# Minibinder variants against a sulfite oxidase-like oxidoreductase

A cysteine surrounded by aromatic side chains marked the binding site on the target, a bacterial sulfite oxidase-like oxidoreductase. The binder was a helical miniprotein of 84 residues. All structures and binding effects here were computed, and none was tested experimentally.

Target sequence: MGIFQRRPSGPEFAPQPTRPRVPPNQSVTTSFPTLTVEQIPSVDMNNFTFRFWGEVREPTGMTWQQLMAVKHTTMTADFHCVTGFSMLGTEWGGALVRDVLEAAHVQLSTSARFVMAHCITEFTTNLPLDALLADDTMLVWEWNRLPLTNEHGGPLRLLVPSLYAWKDAKWVSGFEFLAEDRPGYWESRGYHMHGDPWKEERYG

Starting binder: NLKYKLFLEQMLKKAEEKGKKFGISKEFVEKLKEEFKKLYEKDPEKSAKLIEDFLLEKIKKEKNPKYKKFLWEVHSVLIMFNHF

A model of the two together, with the target as the first chain:
């Protein structure tokens, strides 16, 4: 079962399947890891632009102020790291990606099938377009009602609860829409192109 | 500086834990841990990248499926510290 067969979605759907609360070979944790060895980028919010390009009618962008004006959404989601730990029931605040695209008037080409998420750093990650547009995929700036810390991707992070957490790009700065899938940073280094935790899609 | 030492300690700990889990020889695990220490001592600030590259090369050369899976599991710890 790939991402194109995911049904139902969202918190109001009908009877739950009998699958386990956590994906295969995951252990529950109650804490967000606080240690990073990455160089945390310096972000000037007055010059921040979130960009949309590729398989779109016209490339465009949003300032930080325009992004903050998008309908604010708060959502509870689970977070699954490929290393084997999961955080369950964490609260995220931001905007649904589909609401962001609507507010920015992004007109996708009919050939758009995938997206490359780009970051202020060199990090990239690819995902299917329908995973990007899912009811639970967000651009987030709050975690448990507090500002997302810089170490964990503040000011802006992509949240894709349906996939492994390396898809949750920290310091995300734009979407390149694609007709053909292309591997991002970890995918090009041998991690799975899709990253479905329920199928244990860790390595390619 | 302290965060890079803590990073090394986590990599050593995870290599030991996963070595036991997958039944990897103690000699292989100890040699791996010693290489992590050498890479850290060479350049603590770049040690995560050095260890990443070292593990990817070792994974490419590893022919035993059990040992290859172990090396992937150790490599995945880097994702926790770089992009989580």
């Amino acid at each position: 079962m790939g991402i194109f067969q995911r049904r139902p979605s969202g918190p109001e759907f009908a009877p739950q399947p009998t699958r386990p609360r956590v994906p295969p070979n995951q252990s529950v944790t109650t804490s967000f890891p606080t240690l990073t060895v990455e160089q945390i980028p310096s972000v000037d919010m007055n010059n921040f632009t979130f960009r949309f390009w590729g398989e779109v009618r016209e490339p465009t962008g949003m300032t930080w102020q325009q992004l903050m004006a998008v309908k604010h959404t708060t959502m509870t989601a689970d977070f699954h790291c490929v290393t084997g730990f999961s955080m369950l029931g964490t609260e995220w605040g931001g905007a649904l990606v589909r609401d962001v695209l609507e507010a920015a008037h992004v007109q996708l080409s009919t050939s758009a099938r995938f997206v490359m998420a780009h970051c202020i750093t060199e990090f990239t990650t690819n995902l299917p377009l329908d995973a990007l547009l899912a009811d639970d995929t967000m651009l987030v700036w709050e975690w448990n009602r507090l500002p997302l810390t810089n170490e964990h991707g503040g000011p802006l992070r992509l949240l894709v609860p349906s996939l492994y957490a390396w898809k949750d790009a920290k310091w995300v700065s734009g979407f390149e829409f694609l007709a053909e899938d292309r591997p991002g940073y970890w995918e090009s280094r041998g991690y799975h192109m899709h990253g479905d935790p329920w199928k244990e899609e860790r390595y390619g | 500086n302290l965060k890079y030492k803590l990073f090394l300690e986590q990599m050593l700990k995870k290599a030991e834990e996963k070595g036991k889990k997958f039944g990897i020889s103690k000699e292989f695990v100890e040699k791996l841990k010693e290489e992590f220490k050498k890479l850290y001592e060479k350049d603590p600030e770049k040690s995560a990248k050095l260890i990443e590259d070292f593990l990817l090369e070792k994974i490419k050369k590893e022919k035993n499926p059990k040992y290859k899976k172990f090396l992937w599991e150790v490599h995945s710890v880097l994702i926790m510290f770089n992009h989580f």

Each variant was built on the template, meaning the best design up to that point. Residues belong to the binder unless labelled as the target's.

## Helix 4 and the C-terminal tail

W72R replaced a helix 4 tryptophan that lay against target G190, Y191 and Y203. The predicted change in binding was negligible. Of these, arginine kept only target Y203, suggesting that the indole ring was dispensable. The template stayed as it was.

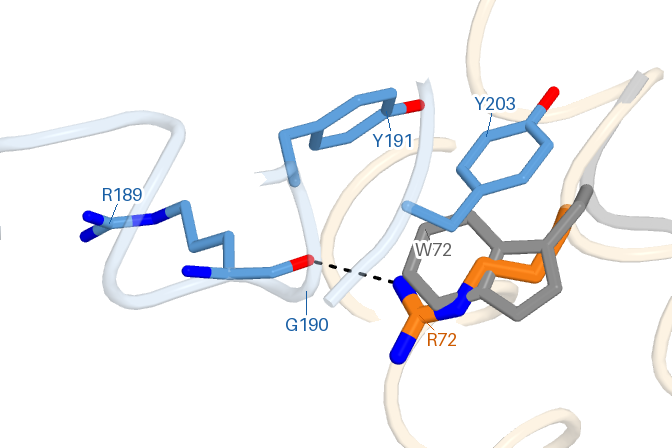
W72R, with the old side chain gray, the new one orange, and target R189, G190, Y191 and Y203 blue. Each close-up shows one of several predicted models, with close polar atoms joined by dashes; the text counts only contacts that most of the models share.

K18S+E52K+F84G altered three regions. K18 in helix 1 grazed target T83, E52 in helix 3 touched target W186 and formed a salt bridge with target R189, and the terminal F84 nestled among target F32, P33, F79, F85 and M87. Following these mutations, the target was expected to be bound less well than by the template. K52 only brushed target Y185, while S18 and G84 had no stable partners. Charge reversal near an arginine and loss of the terminal ring were both plausible causes, but neither was isolated.

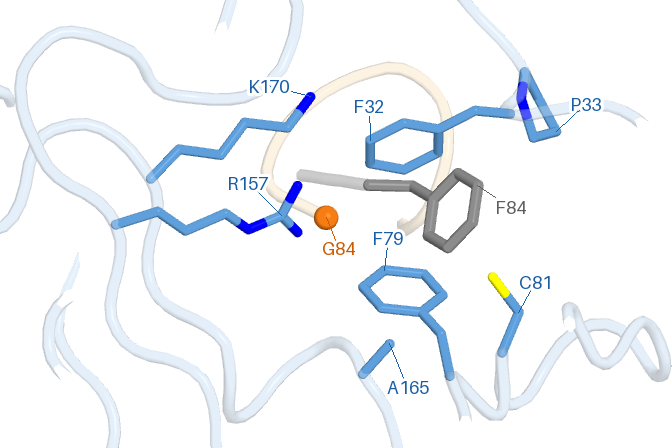
F84G beside target F32, P33, F79 and K170.

F84H changed that terminal phenylalanine alone, which had its hydrophobic contacts and a backbone hydrogen bond to target K170. Modelled binding improved, and this variant became the template. H84 lay elsewhere, resting on and hydrogen bonding to target Y185, with its backbone bonded to target T121. A ring capable of polar contacts may have suited this other site.

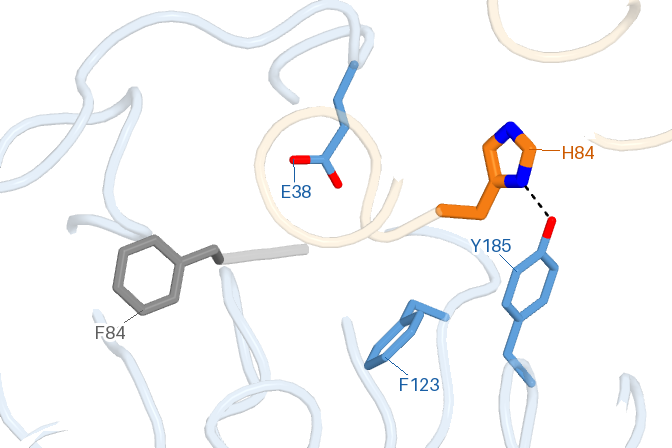
F84H near target E38, F123 and Y185, with the old binder laid onto the new pose.

## Helix 1 and the end of helix 4

Y4F removed the hydroxyl from a helix 1 tyrosine that leaned on target V37. Applied to this binder, it was predicted to be neutral. Phenylalanine made the same contact, so the hydroxyl apparently added little in this pose.

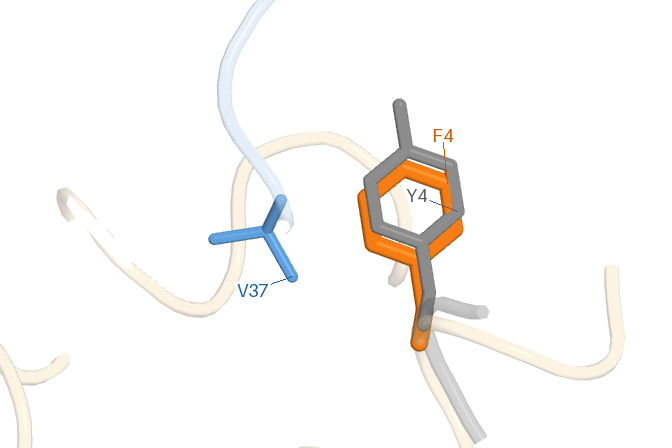
Y4F beside target V37.

H83N replaced the last residue of helix 4, which touched target F123 and K170 and bonded through its backbone to target E38. The computed effect on binding was essentially nil. Asparagine retained target F123 and E38 and added hydrogen bonds to target R157 and the backbone of target W166, perhaps offsetting the lost packing.

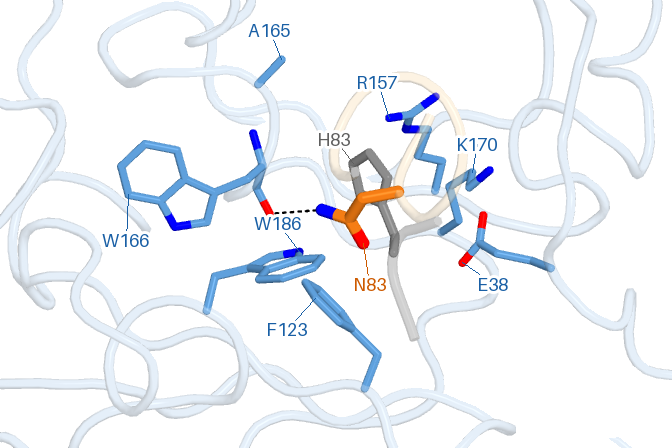
H83N among target E38, F123, R157, W166 and K170.

K18N shortened a lysine that, in this template, hydrogen bonded to the backbone of target T83. After this mutation, the target was expected to be held more weakly. Asparagine made no lasting contact, probably because it could not span the gap from helix 1.

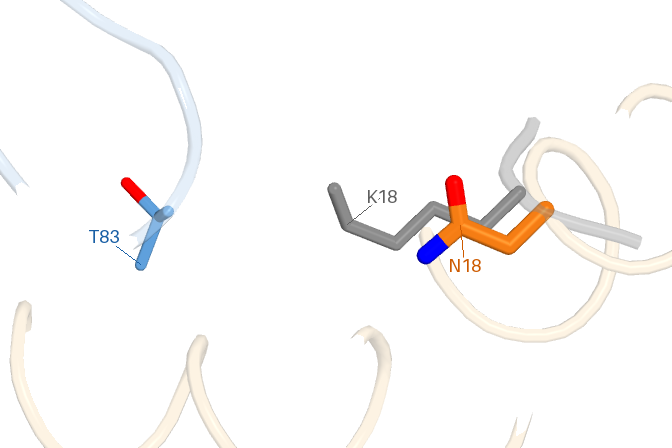
K18N beside target T83.

N82Y put an aromatic ring in place of a helix 4 asparagine that met target V37 and E38. Modelled binding appeared unchanged. Tyrosine kept both and reached target W186, but contacts elsewhere, including A48 with target V37, disappeared and may have cancelled the gain.

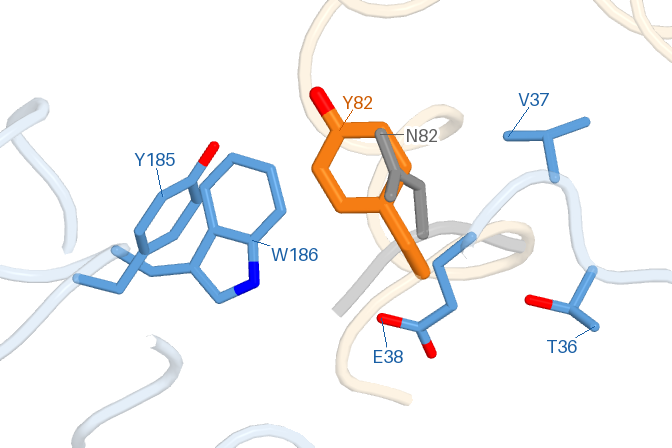
N82Y with target V37, E38 and W186.

## Along the binding face of helix 4

V77L enlarged a valine that only skimmed target T83. In this binder, the mutation was predicted neither to help nor to harm binding. Leucine made equally scant contact, consistent with a position at the edge of the interface.

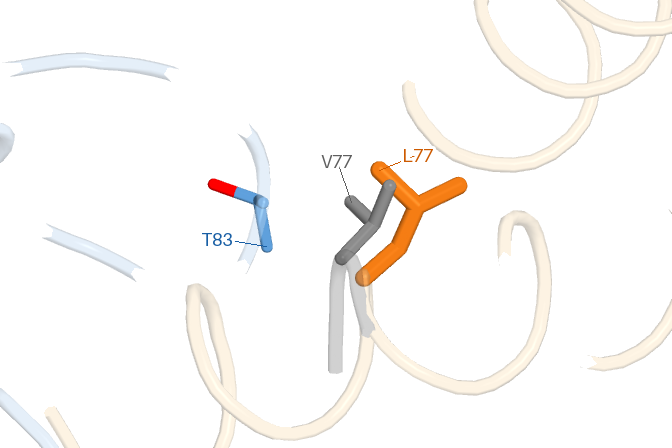
V77L near target T83.

W72R+S76F+H83F spanned much of the helix. W72 had covered target G190, Y191 and Y203, S76 had sat against target T83 and Y191, and H83 had touched target F123 and K170. The predicted change was a decrease in binding. R72 merely grazed target R189, F76 took over the tryptophan's partners, and F83 met target V37 and E38. E52 also lost its salt bridge. Since W72R alone had been neutral on the starting design, the phenylalanines were the likelier cause, although the three effects could not be separated.

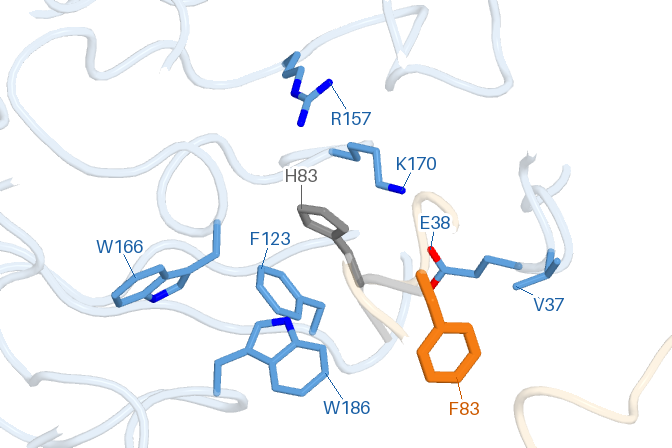
H83F with target V37, E38, F123 and K170.

F7Y+M80I+F81L changed three hydrophobic residues. F7 in helix 1 rested on target V37, M80 on target T83 and F85, and F81 on target L35. With these mutations, the target was expected to be bound worse than by the template. Y7 kept its partner and I80 added target P33 and C81, while the backbone hydrogen bonds at position 81 moved from target T36 and V37 to target L35 and T36. That shift, or a poor fit of branched isoleucine, might explain the result.

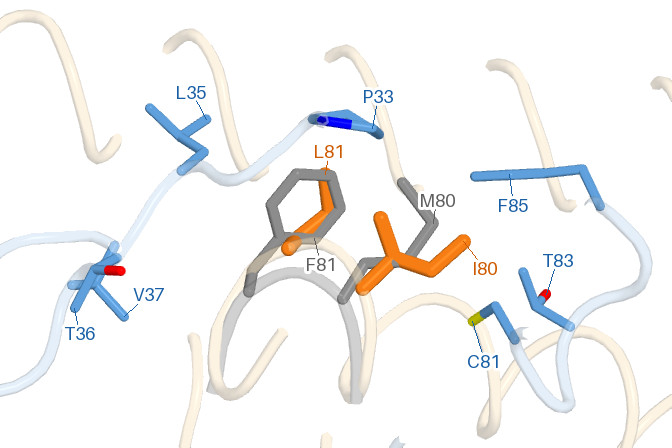
M80I+F81L with target P33, L35, T36, C81, T83 and F85.

N82T introduced a small branched side chain where asparagine touched target V37 and E38. Computed binding stayed about level. Threonine held only target E38, suggesting that the asparagine's other contact counted for little. The template still carried only F84H.

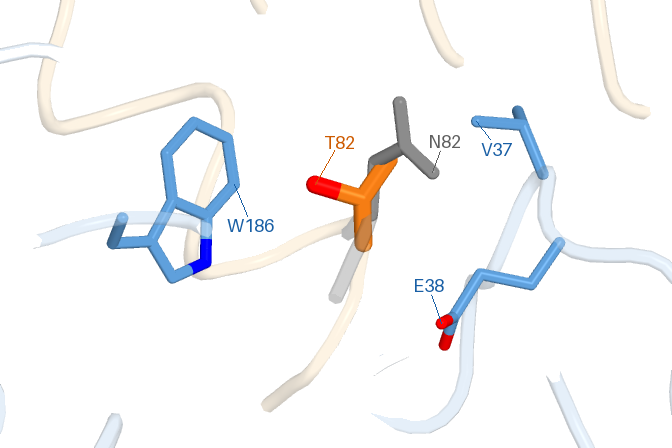
N82T near target V37, E38 and W186.

W72L+N82M+H83Q replaced the tryptophan over target G190, Y191 and Y203, the asparagine beside target V37 and E38, and the histidine against target F123 and K170. Applied together, the mutations were predicted to benefit binding, and all three entered the template. L72 kept the tryptophan's partners and added a backbone hydrogen bond to target Y191. M82 lay against target V37 and W186, and the backbones of M82 and Q83 bonded to target K170 and R157, respectively.

The pose also shifted: Y4 and F7 moved from target V37 to target L35, and K14 bonded to the backbone of target T83. The new side chains may have let the helix settle more favorably, but no single mutation could be credited.

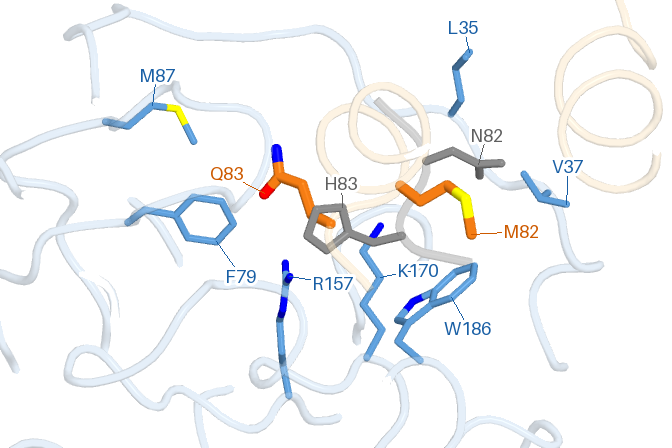
N82M+H83Q with target V37, R157, K170 and W186, the old binder laid onto the new pose.

## Around the target's N-terminal loop and cysteine

H84F restored the original terminal residue in place of a histidine that now only brushed target K170. No appreciable change in binding was predicted. Phenylalanine contacted target F32, F79, M87, W143 and H152, so the contacts alone did not explain the tie. Histidine's earlier advantage seemingly depended on the surrounding sequence and pose.

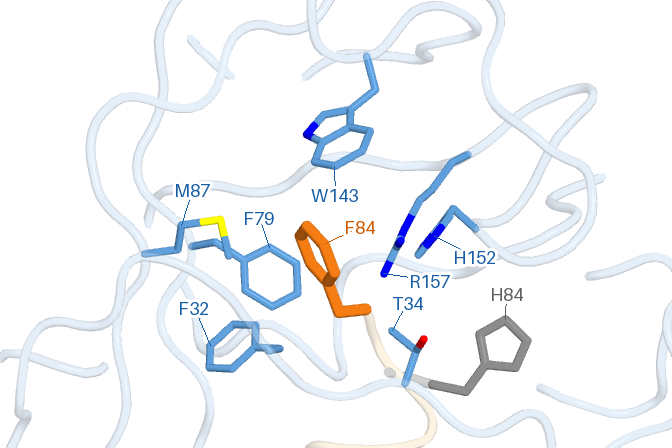
H84F among target F32, F79, M87, W143 and H152, with the old binder superimposed on the new pose.

Y4V+L6Y+F81A altered residues lining one target loop: Y4 touched target L35, L6 touched target P33, and F81 touched both. Following these mutations, the target was expected to be bound about as well as by the template. V4 nearly lost contact, Y6 kept its partner, and A81 retained both packing and a backbone hydrogen bond with target L35. Backbone pairing may have mattered more than side-chain bulk at position 81.

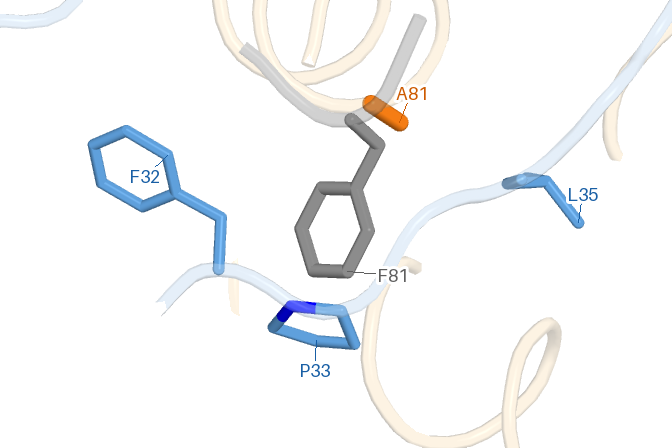
F81A beside target F32, P33 and L35.

M80S substituted serine for a methionine lodged among target F32, C81, T83 and F85. Modelled binding fell sharply. Serine scarcely reached the last three, and K14 lost its hydrogen bond to target T83. A short polar side chain probably left this largely hydrophobic pocket unfilled.

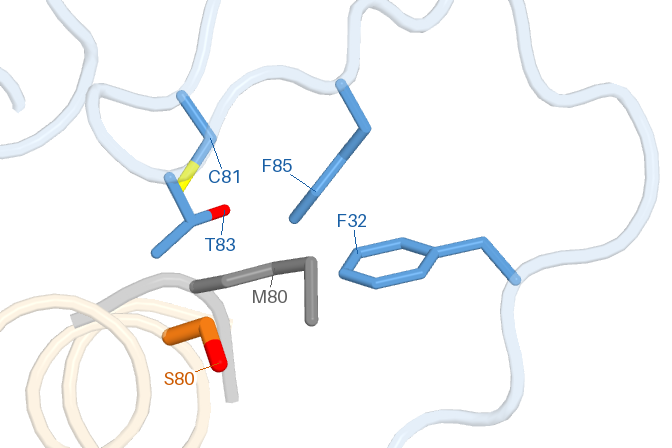
M80S with target F32, C81, T83 and F85.

## The middle of helix 4

H75T replaced a histidine that lay against target W186 and Y191 and hydrogen bonded to the latter. In this binder, it was predicted to be beneficial, and it joined the template. Threonine kept only target W186, but E52 gained contact with that tryptophan and a hydrogen bond to target Y185. The smaller residue may have made room for helix 3 to approach.

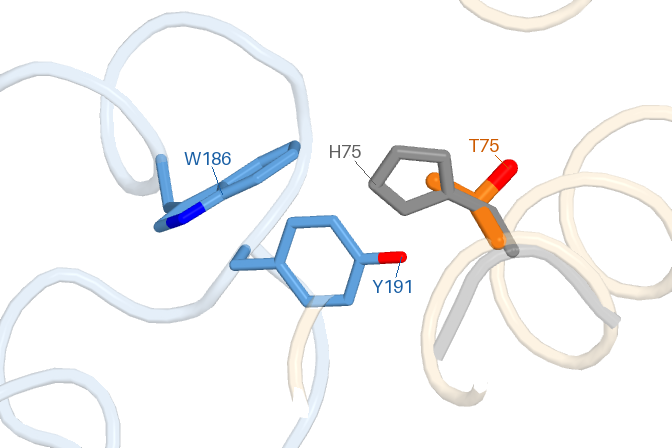
H75T beside target W186 and Y191.

S76H enlarged a serine that fitted against target V82 and T83, hydrogen bonding to target T83 and, through its backbone, to target Y191. The predicted change was a large loss of binding. Histidine touched target T83, Y191 and Y203 and bonded to the last, but the pose shifted, and K14, E52 and K69 lost contacts with target T83, W186 and Y203, respectively. The space was probably too tight for a ring, which also fitted the earlier variant containing S76F.

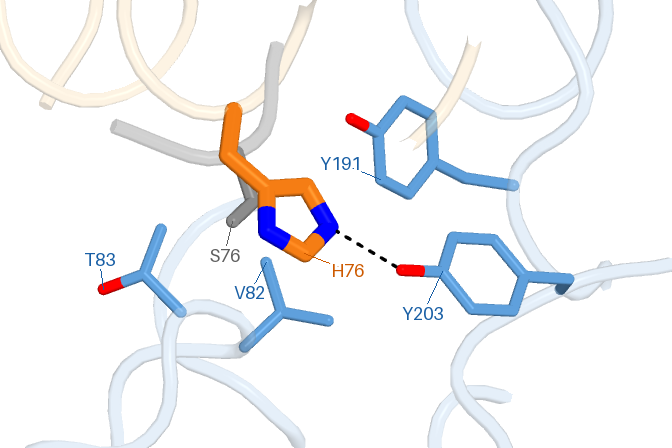
S76H among target V82, T83, Y191 and Y203.

M80F placed a ring where methionine contacted target F32, C81, T83 and F85. After this mutation, the target was expected to be bound about equally well, and the template was retained. Phenylalanine preserved those contacts and added target T29, suggesting that the pocket accepted either large hydrophobic residue.

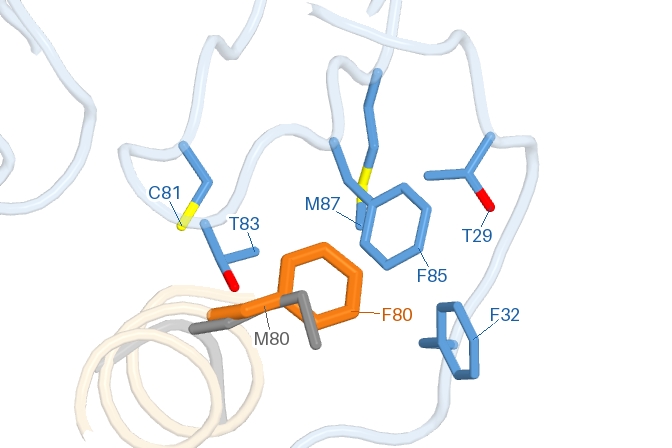
M80F with target T29, F32, C81, T83 and F85.

## The whole interface

The best design carried W72L+H75T+N82M+H83Q+F84H and was predicted to bind far better than the starting binder, with a confidently modelled interface.

Final binder: NLKYKLFLEQMLKKAEEKGKKFGISKEFVEKLKEEFKKLYEKDPEKSAKLIEDFLLEKIKKEKNPKYKKFLLEVTSVLIMFMQH

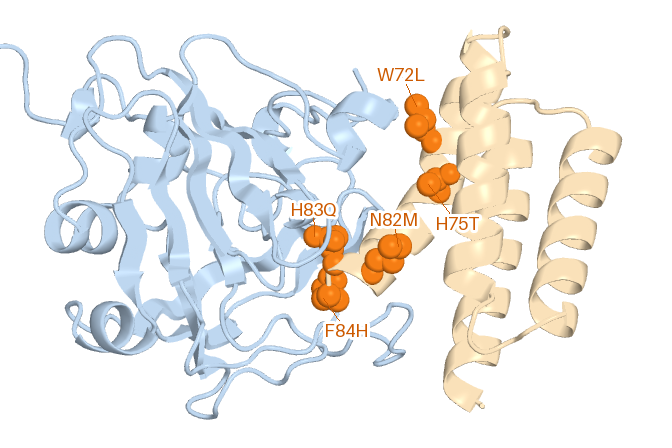
The final complex, with the target pale blue, the binder pale orange and side chains that differ from the start as orange spheres.

The predictions favored an interface carried by helix 4. The clearest preferences were a small residue, serine, at position 76 against target V82 and T83, and methionine or phenylalanine at position 80 beside target C81. Threonine was preferred to histidine at position 75, next to target W186. I79, never varied, rested on target V82, W186 and Y191. L72, M82 and Q83 were favored as a set, while position 84 ultimately accepted histidine or phenylalanine.

Support came from E52 near target Y185 and W186, and from a helix 1 lysine reaching the backbone of target T83. The predictions argued against shortening that lysine and, most strongly, against a ring at position 76 or a small polar residue at position 80. Lysine at 52, glycine at 84 and isoleucine at 80 were also suspect, though each was seen only alongside other mutations.